# Designing a Minibinder Against a Streptomyces DUF6086 Protein

The surface covered by the binder is a largely hydrophobic patch of helices, bordered by charged side chains and loops. It belongs to a DUF6086 family protein from Streptomyces rubradiris, and the binder is a 65-residue minibinder with two helices. All structures and outcomes here come from computation, and none has been measured experimentally.

Target sequence: MSINFDIGDETLWNPSNGAGRLFLRQVEVFEAELGLPSGIGPGKYWGDPSTLEVDPAVFARFTRGLVAWYCQTGHAVIHALSEGFAATVIALARRAGINVEMPEAGPGHVCGGSQSDVQVPGNPLASSASVVAALDTRARETDRWMAR

Starting binder: SKIKELERELKKLKKQLINLKDFVADKKDEMSESDQKEYNDMIIGVQERIIFYFKLYLKELKKEN

Modelled complex:
Amino acid sequence: MSINFDIGDETLWNPSNGAGRLFLRQVEVFEAELGLPSGIGPGKYWGDPSTLEVDPAVFARFTRGLVAWYCQTGHAVIHALSEGFAATVIALARRAGINVEMPEAGPGHVCGGSQSDVQVPGNPLASSASVVAALDTRARETDRWMAR
Amino acid sequence: SKIKELERELKKLKKQLINLKDFVADKKDEMSESDQKEYNDMIIGVQERIIFYFKLYLKELKKEN
Repeated sequence: MSINFDIGDETLWNPSNGAGRLFLRQVEVFEAELGLPSGIGPGKYWGDPSTLEVDPAVFARFTRGLVAWYCQTGHAVIHALSEGFAATVIALARRAGINVEMPEAGPGHVCGGSQSDVQVPGNPLASSASVVAALDTRARETDRWMAR
Repeated sequence: SKIKELERELKKLKKQLINLKDFVADKKDEMSESDQKEYNDMIIGVQERIIFYFKLYLKELKKEN
């Protein structure tokens, strides 16, 4: 059994039922955390629970909000547990034709600015650039394995 | 603290998940379809527990600040 994540007539992702339900459970968590709707809902055809429709405008906002949140959150545990989900969301958005730009790490303001550990003496914010790069790399790798 | 307890549980579950995924990747060519299904079900179960505790962790972080 599988689930289709569609945009119009195109299937973006066709995971197994278990993987798709897991993803949707994570979507619920992050909708609540971000205060943003995902744009993922019932498909065109009433009563088909195996087909979900992605609203590109709403999903674009969700994706950008998630990326901003991920890159501004400094908790290592949060990064470790949310990177896979964030990567999947980015990959889906890119398949939907949404331009997802990764935040630039700049002097004085970087993604993931809070630190639980000192990693780089004299520049505690430098790790945010590596967080951004790692997420983008993970998204590109995840896209290769996501079934259509 | 409750946050530290949740962090400990989440780290344990993540380690368990990595070990299961590594085992399946290492033994994939030696496993029957039935074995693969069994291990994939275990992986999904661990991932669901991670989601459960991650929700609690986020909630507890908001209470602390």

On the binder's first helix, E7 and L10 touch target V77 and L81, and K14 hydrogen-bonds to the backbone of target A80. The second helix runs from Q47, beside target L22, to K62, which forms a salt bridge with target E33. Each trial modifies the best design so far, and every swap refers to a binder residue.

## 1. K14Y + F54Y

K14Y + F54Y is disfavored by the calculation. The variant has no reliable placement on the target, so its contacts cannot be read. Beforehand, binder K14 bonds to target A80, and binder F54 nestles among target F30, I78 and L81. A tyrosine hydroxyl could be costly in such nonpolar surroundings, but this trial cannot separate the swaps. The starting design stays.

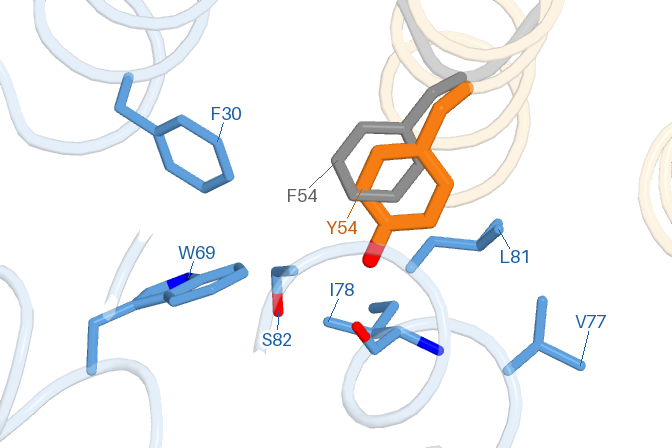
F54Y, with the variant overlaid on the earlier pose, near target F30, W69, I78 and L81 (old side chain gray, new orange, target blue). In every panel, a dashed line is a polar contact in that particular model; the text goes by what most predictions agree on, which may be fewer bonds.

## 2. Y57F

With Y57F, the modelled interface improves. The tyrosine touches only target V77, whereas phenylalanine also reaches H75 and I78, and binder E7 gains a hydrogen bond to target H75. Removing the hydroxyl probably lets the ring settle more closely against this mostly nonpolar spot. F57 is carried forward.

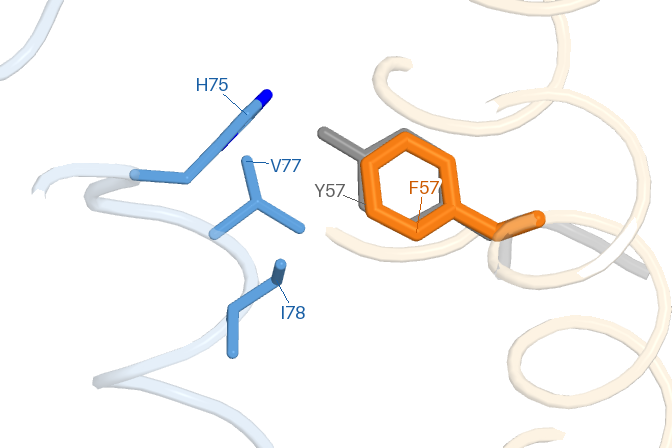
Y57F beside target H75, V77 and I78.

## 3. K14Y + K62R

K14Y + K62R comes out ahead in the prediction. In the best design so far, binder K14 only grazes target A80 and L81, while the new tyrosine rests against L81. Binder R62 preserves the lysine's salt bridge to target E33. Both swaps are kept, though their separate contributions are unknown. Since Y14 is accommodated here, F54Y becomes the likelier culprit in trial 1.

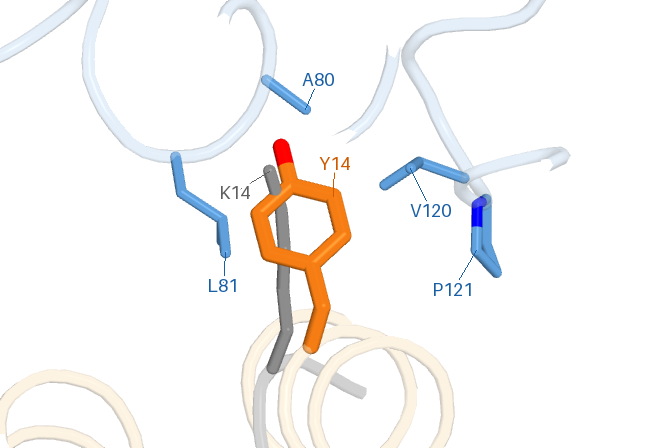
K14Y near target A80, L81, V120 and P121.

## 4. I44F

I44F outperforms the best design so far in silico. Isoleucine makes no lasting contact, but phenylalanine reaches target G18 and L22. Glycine has no side chain, so it plausibly leaves room for a ring to lie against the target helix, next to the leucine. F44 is retained.

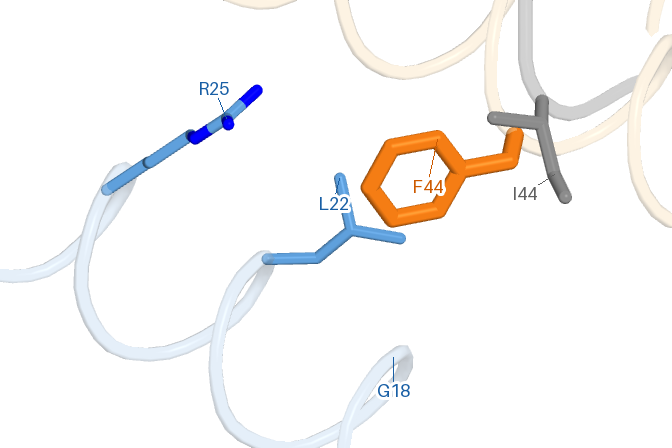
I44F with target G18, L22 and R25.

## 5. K27N

K27N leaves the prediction essentially unchanged. Neither lysine nor asparagine engages the target consistently, which suggests that the charge here matters little to the interface. The binder keeps K27.

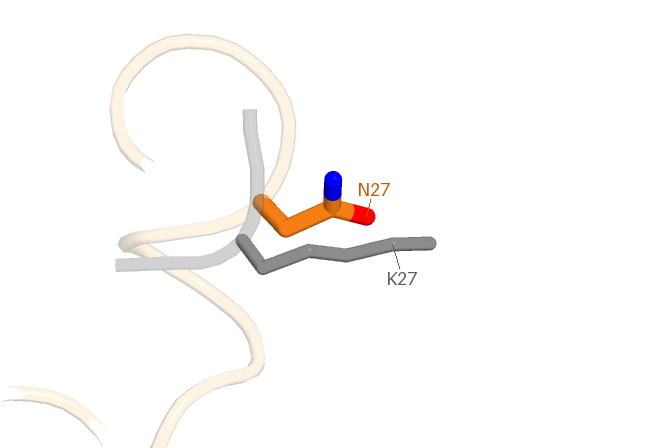
K27N, with no target residue near enough to draw.

## 6. E48D

The modelled interface deteriorates with E48D. Binder E48 both lies along target R25 and forms a salt bridge with it. Aspartate, one methylene shorter, keeps the bridge but loses the packing. Charge alone therefore seems insufficient, and E48 stays.

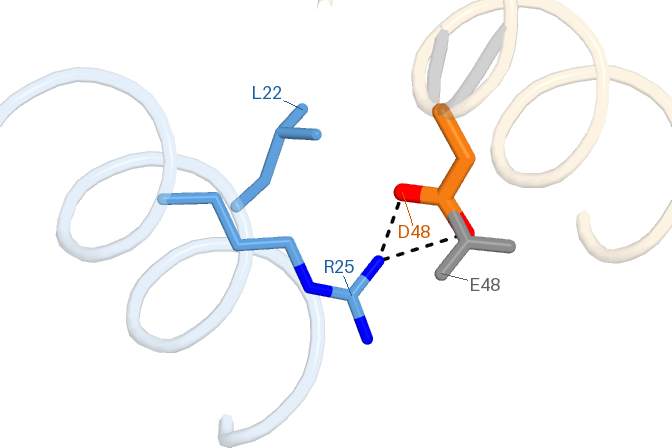
E48D next to target L22 and R25.

## 7. K11I + Y14R

The calculation favors K11I + Y14R. Binder position 11 trades lysine's contact with target V77 for isoleucine's contact with P121, in a target loop. At position 14, tyrosine on target L81 gives way to an arginine that lies against A80 and hydrogen-bonds to the backbones of A80 and P121. Its long side chain, tipped with hydrogen-bond donors, is well suited to reaching backbone carbonyls.

Elsewhere, binder I18 now meets target P121, and binder I50 meets target L81. The gain may come from engaging the loop, though neither swap can be credited alone. Both are carried forward.

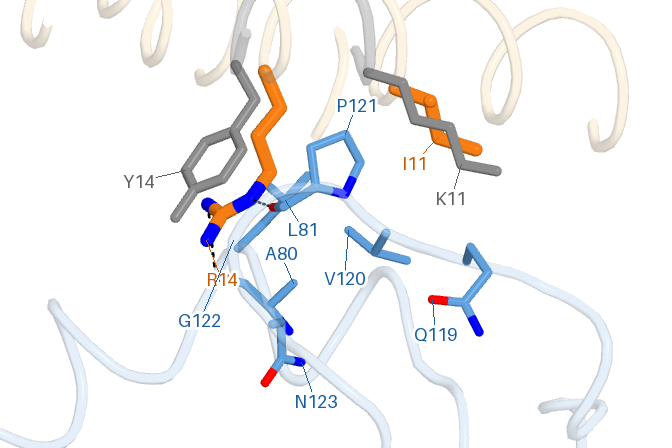
K11I + Y14R near target A80, L81 and the loop from Q119 to N123.

## 8. F57I

F57I falls far behind in the prediction. Binder F57 lies against target H75 and V77, but the isoleucine variant cannot be positioned with confidence. Hydrophobicity alone is apparently not enough, since both aromatic residues tried here give a defined complex and the shorter, branched one does not. F57 remains.

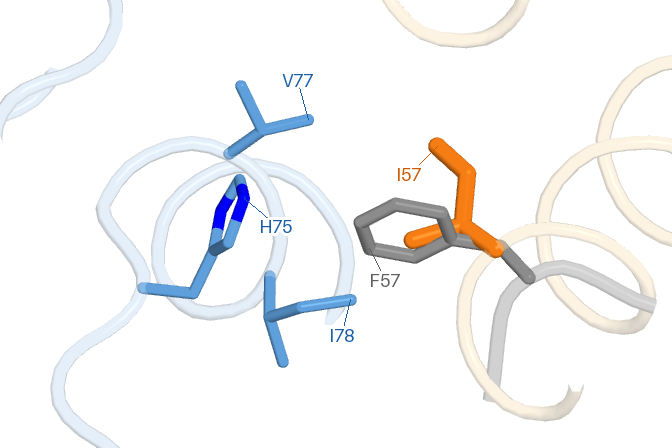
F57I alongside target H75, V77 and I78.

## 9. D29K

For D29K, the calculation shows no clear preference. The swap reverses a charge, but neither side chain has a persistent partner on the target. D29 is left in place.

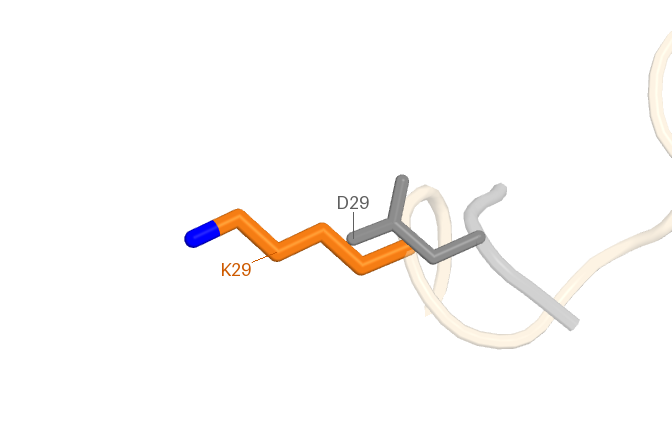
D29K, with no target residue within drawing range.

## 10. L17F + Q47F

L17F + Q47F comes out about level in silico. Binder F17 reaches target L22, which the leucine does not, and binder F47 adds target Q26 to the glutamine's contact with L22. Binder E7 also packs against and hydrogen-bonds to target H75.

Meanwhile, binder I11 shifts from target P121 to V120, binder I18 loses P121, and binder I50 loses target L81. The gains and losses may simply cancel, and neither swap is adopted.

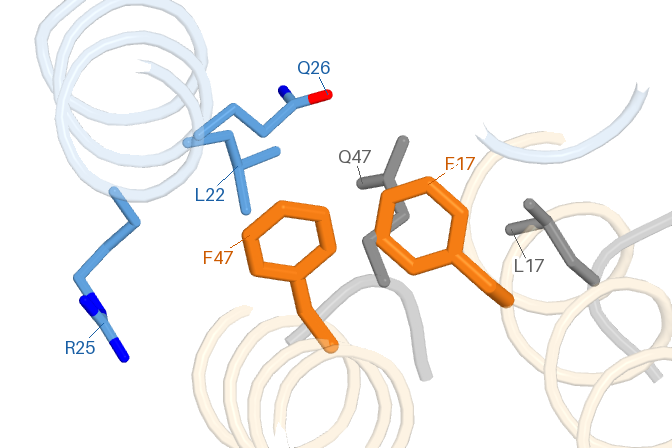
L17F + Q47F around target L22, R25 and Q26.

## 11. R8E

R8E makes little difference to the modelled interface. Like the arginine, the glutamate forms no steady contact with the target, so this charge reversal probably goes unfelt. R8 stays.

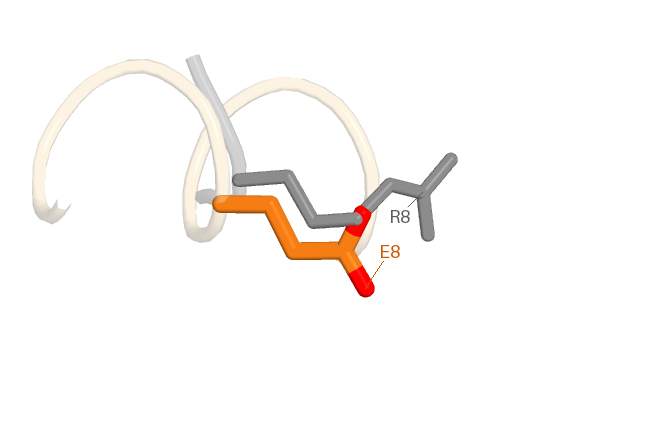
R8E, with no target residue close enough to show.

## 12. Q47F + F52H

Q47F + F52H underperforms in silico. Binder F47 again touches target L22 and Q26, while position 52 stays off the target with either side chain. Binder K4 gains a salt bridge to target D117, and binder E7 engages target H75. However, binder I18, I50 and I51 lose their contacts with target P121, L81 and Q26, respectively. The new polar interactions apparently fail to compensate, although F52H could also act within the binder. Both swaps are dropped.

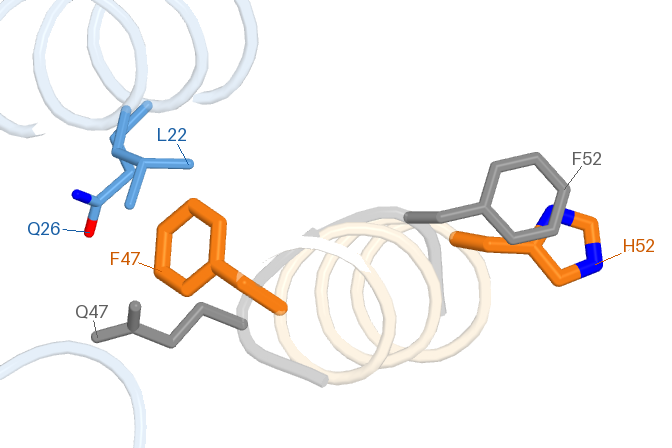
Q47F + F52H, shown with target L22 and Q26.

## 13. I18K

I18K comes out behind in the prediction. Isoleucine rests on target P121, whereas lysine finds no stable partner. Binder R14 also loses its hydrogen bond to P121, and binder L10 and I50 lose target V77 and L81, respectively. A flexible, charged side chain seems a poor match for the nonpolar proline ring. I18 is kept.

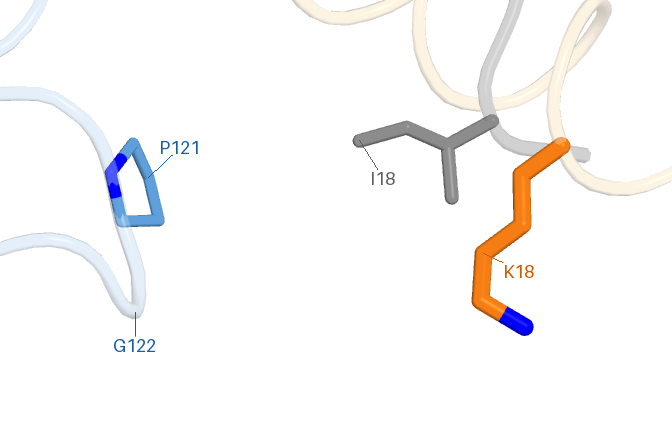
I18K by target P121 and G122.

## 14. L58I

L58I is strongly disfavored by the calculation. Leucine touches target E33 and I78, but isoleucine retains only E33. On the other helix, binder I11 loses target P121, and binder R14 loses both its packing and its hydrogen bond with target A80. These isomers differ in where they branch, so a local misfit may shift the whole binder. L58 stays.

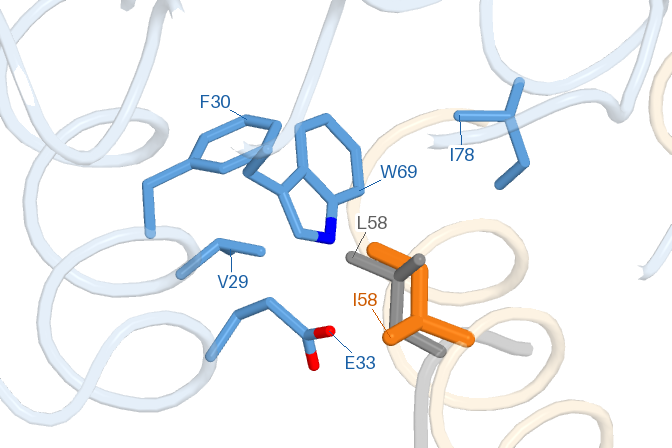
L58I among target V29, F30, E33, W69 and I78.

## 15. I18T

With I18T, the modelled interface deteriorates. Threonine branches like isoleucine but is smaller and polar, and it loses the contact with target P121. Binder I11 no longer touches that proline, binder R14 loses its bond to it, and binder L10 leaves target V77. Together with I18K, this suggests that a sizeable nonpolar residue here helps hold the first helix against the loop. I18 remains.

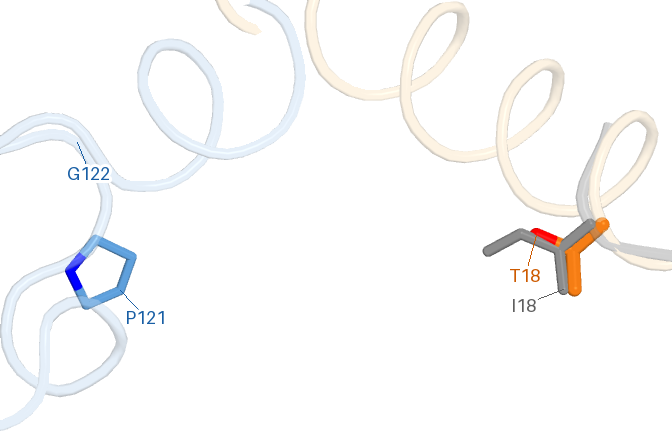
I18T facing target P121 and G122.

## 16. K21Q + D35E

K21Q + D35E is neither favored nor disfavored. Both binder positions lack sustained target contact before and after, consistent with the flat result. Neither swap is kept.

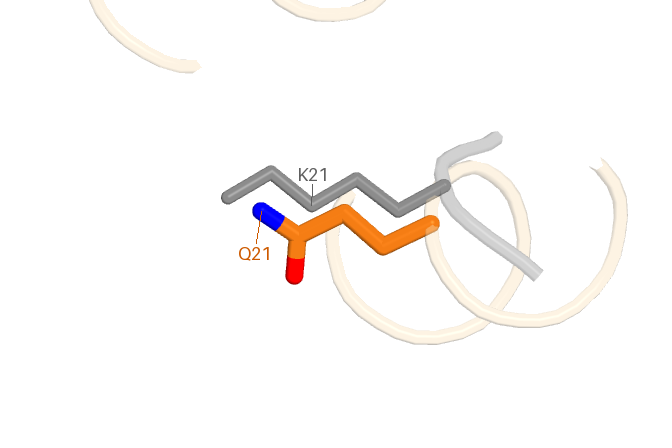
K21Q, with no target residue nearby to draw.

## 17. Q47F + L56I

The calculation disfavors Q47F + L56I. Binder F47 once more adds target Q26 to L22, position 56 stays clear of the target, and binder E7 gains a hydrogen bond to target H75. Binder I18 loses target P121, binder I50 loses target L81, and binder F54 loses target I78.

Those I18 and I50 contacts vanish in every variant containing Q47F, hinting that the ring alters how the binder sits, although that swap is never tested alone. The best design so far is unchanged.

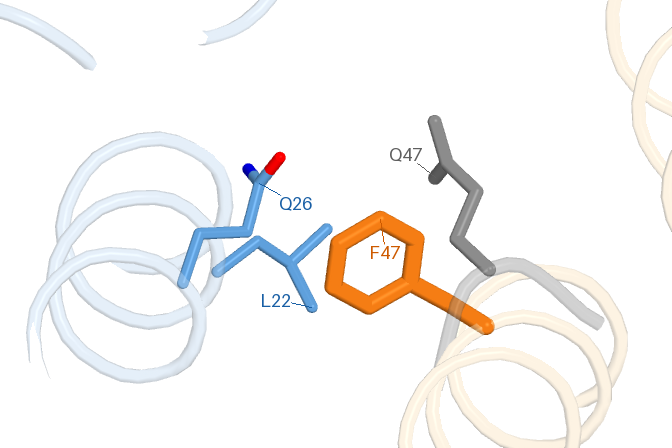
Q47F beside target L22 and Q26.

## The resulting design

The best design overall comes from trial 7 and differs from the start by K11I + K14R + I44F + Y57F + K62R. It comes out far ahead of the starting binder in the prediction, with a confidently modelled interface.

Final binder: SKIKELERELIKLRKQLINLKDFVADKKDEMSESDQKEYNDMIFGVQERIIFYFKLFLKELRKEN

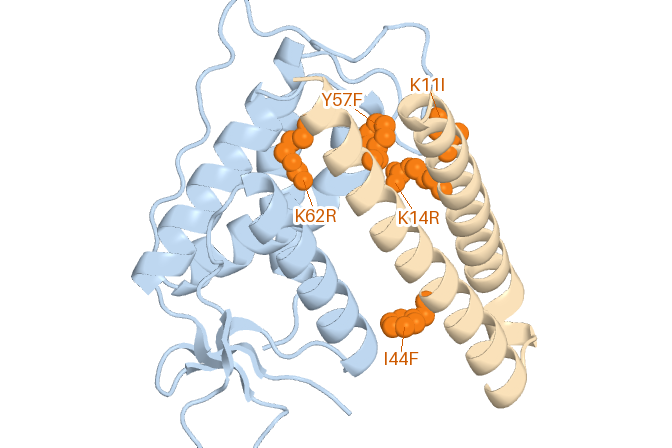
The final complex, with the target pale blue, the binder pale orange and the changed side chains as orange spheres.

## What this target wants from a binder

Along the second helix, the predictions favor closely fitted nonpolar side chains. Binder F44 covers target G18 and L22, F54 sits among target F30, I78, L81 and S82, F57 lies on target H75 and V77, and L58 reaches target I78. Binder I50 and I51 fill out this face. At its edges, the preferred designs pair binder E48 with target R25 and keep a positive residue at binder position 62 for target E33.

On the first helix, the predictions favor engaging the target loop, with binder I11 and I18 on target P121 and binder R14 bonding to the backbones of target A80 and P121.

The calculations argue most strongly against isoleucine at binder positions 57 and 58. They also disfavor tyrosine in place of F57, lysine or threonine at 18, and aspartate at 48. F54Y and Q47F are suspect, though neither is isolated. The swaps tried at binder positions 8, 21, 27, 29 and 35, away from the interface, offer no predicted gain.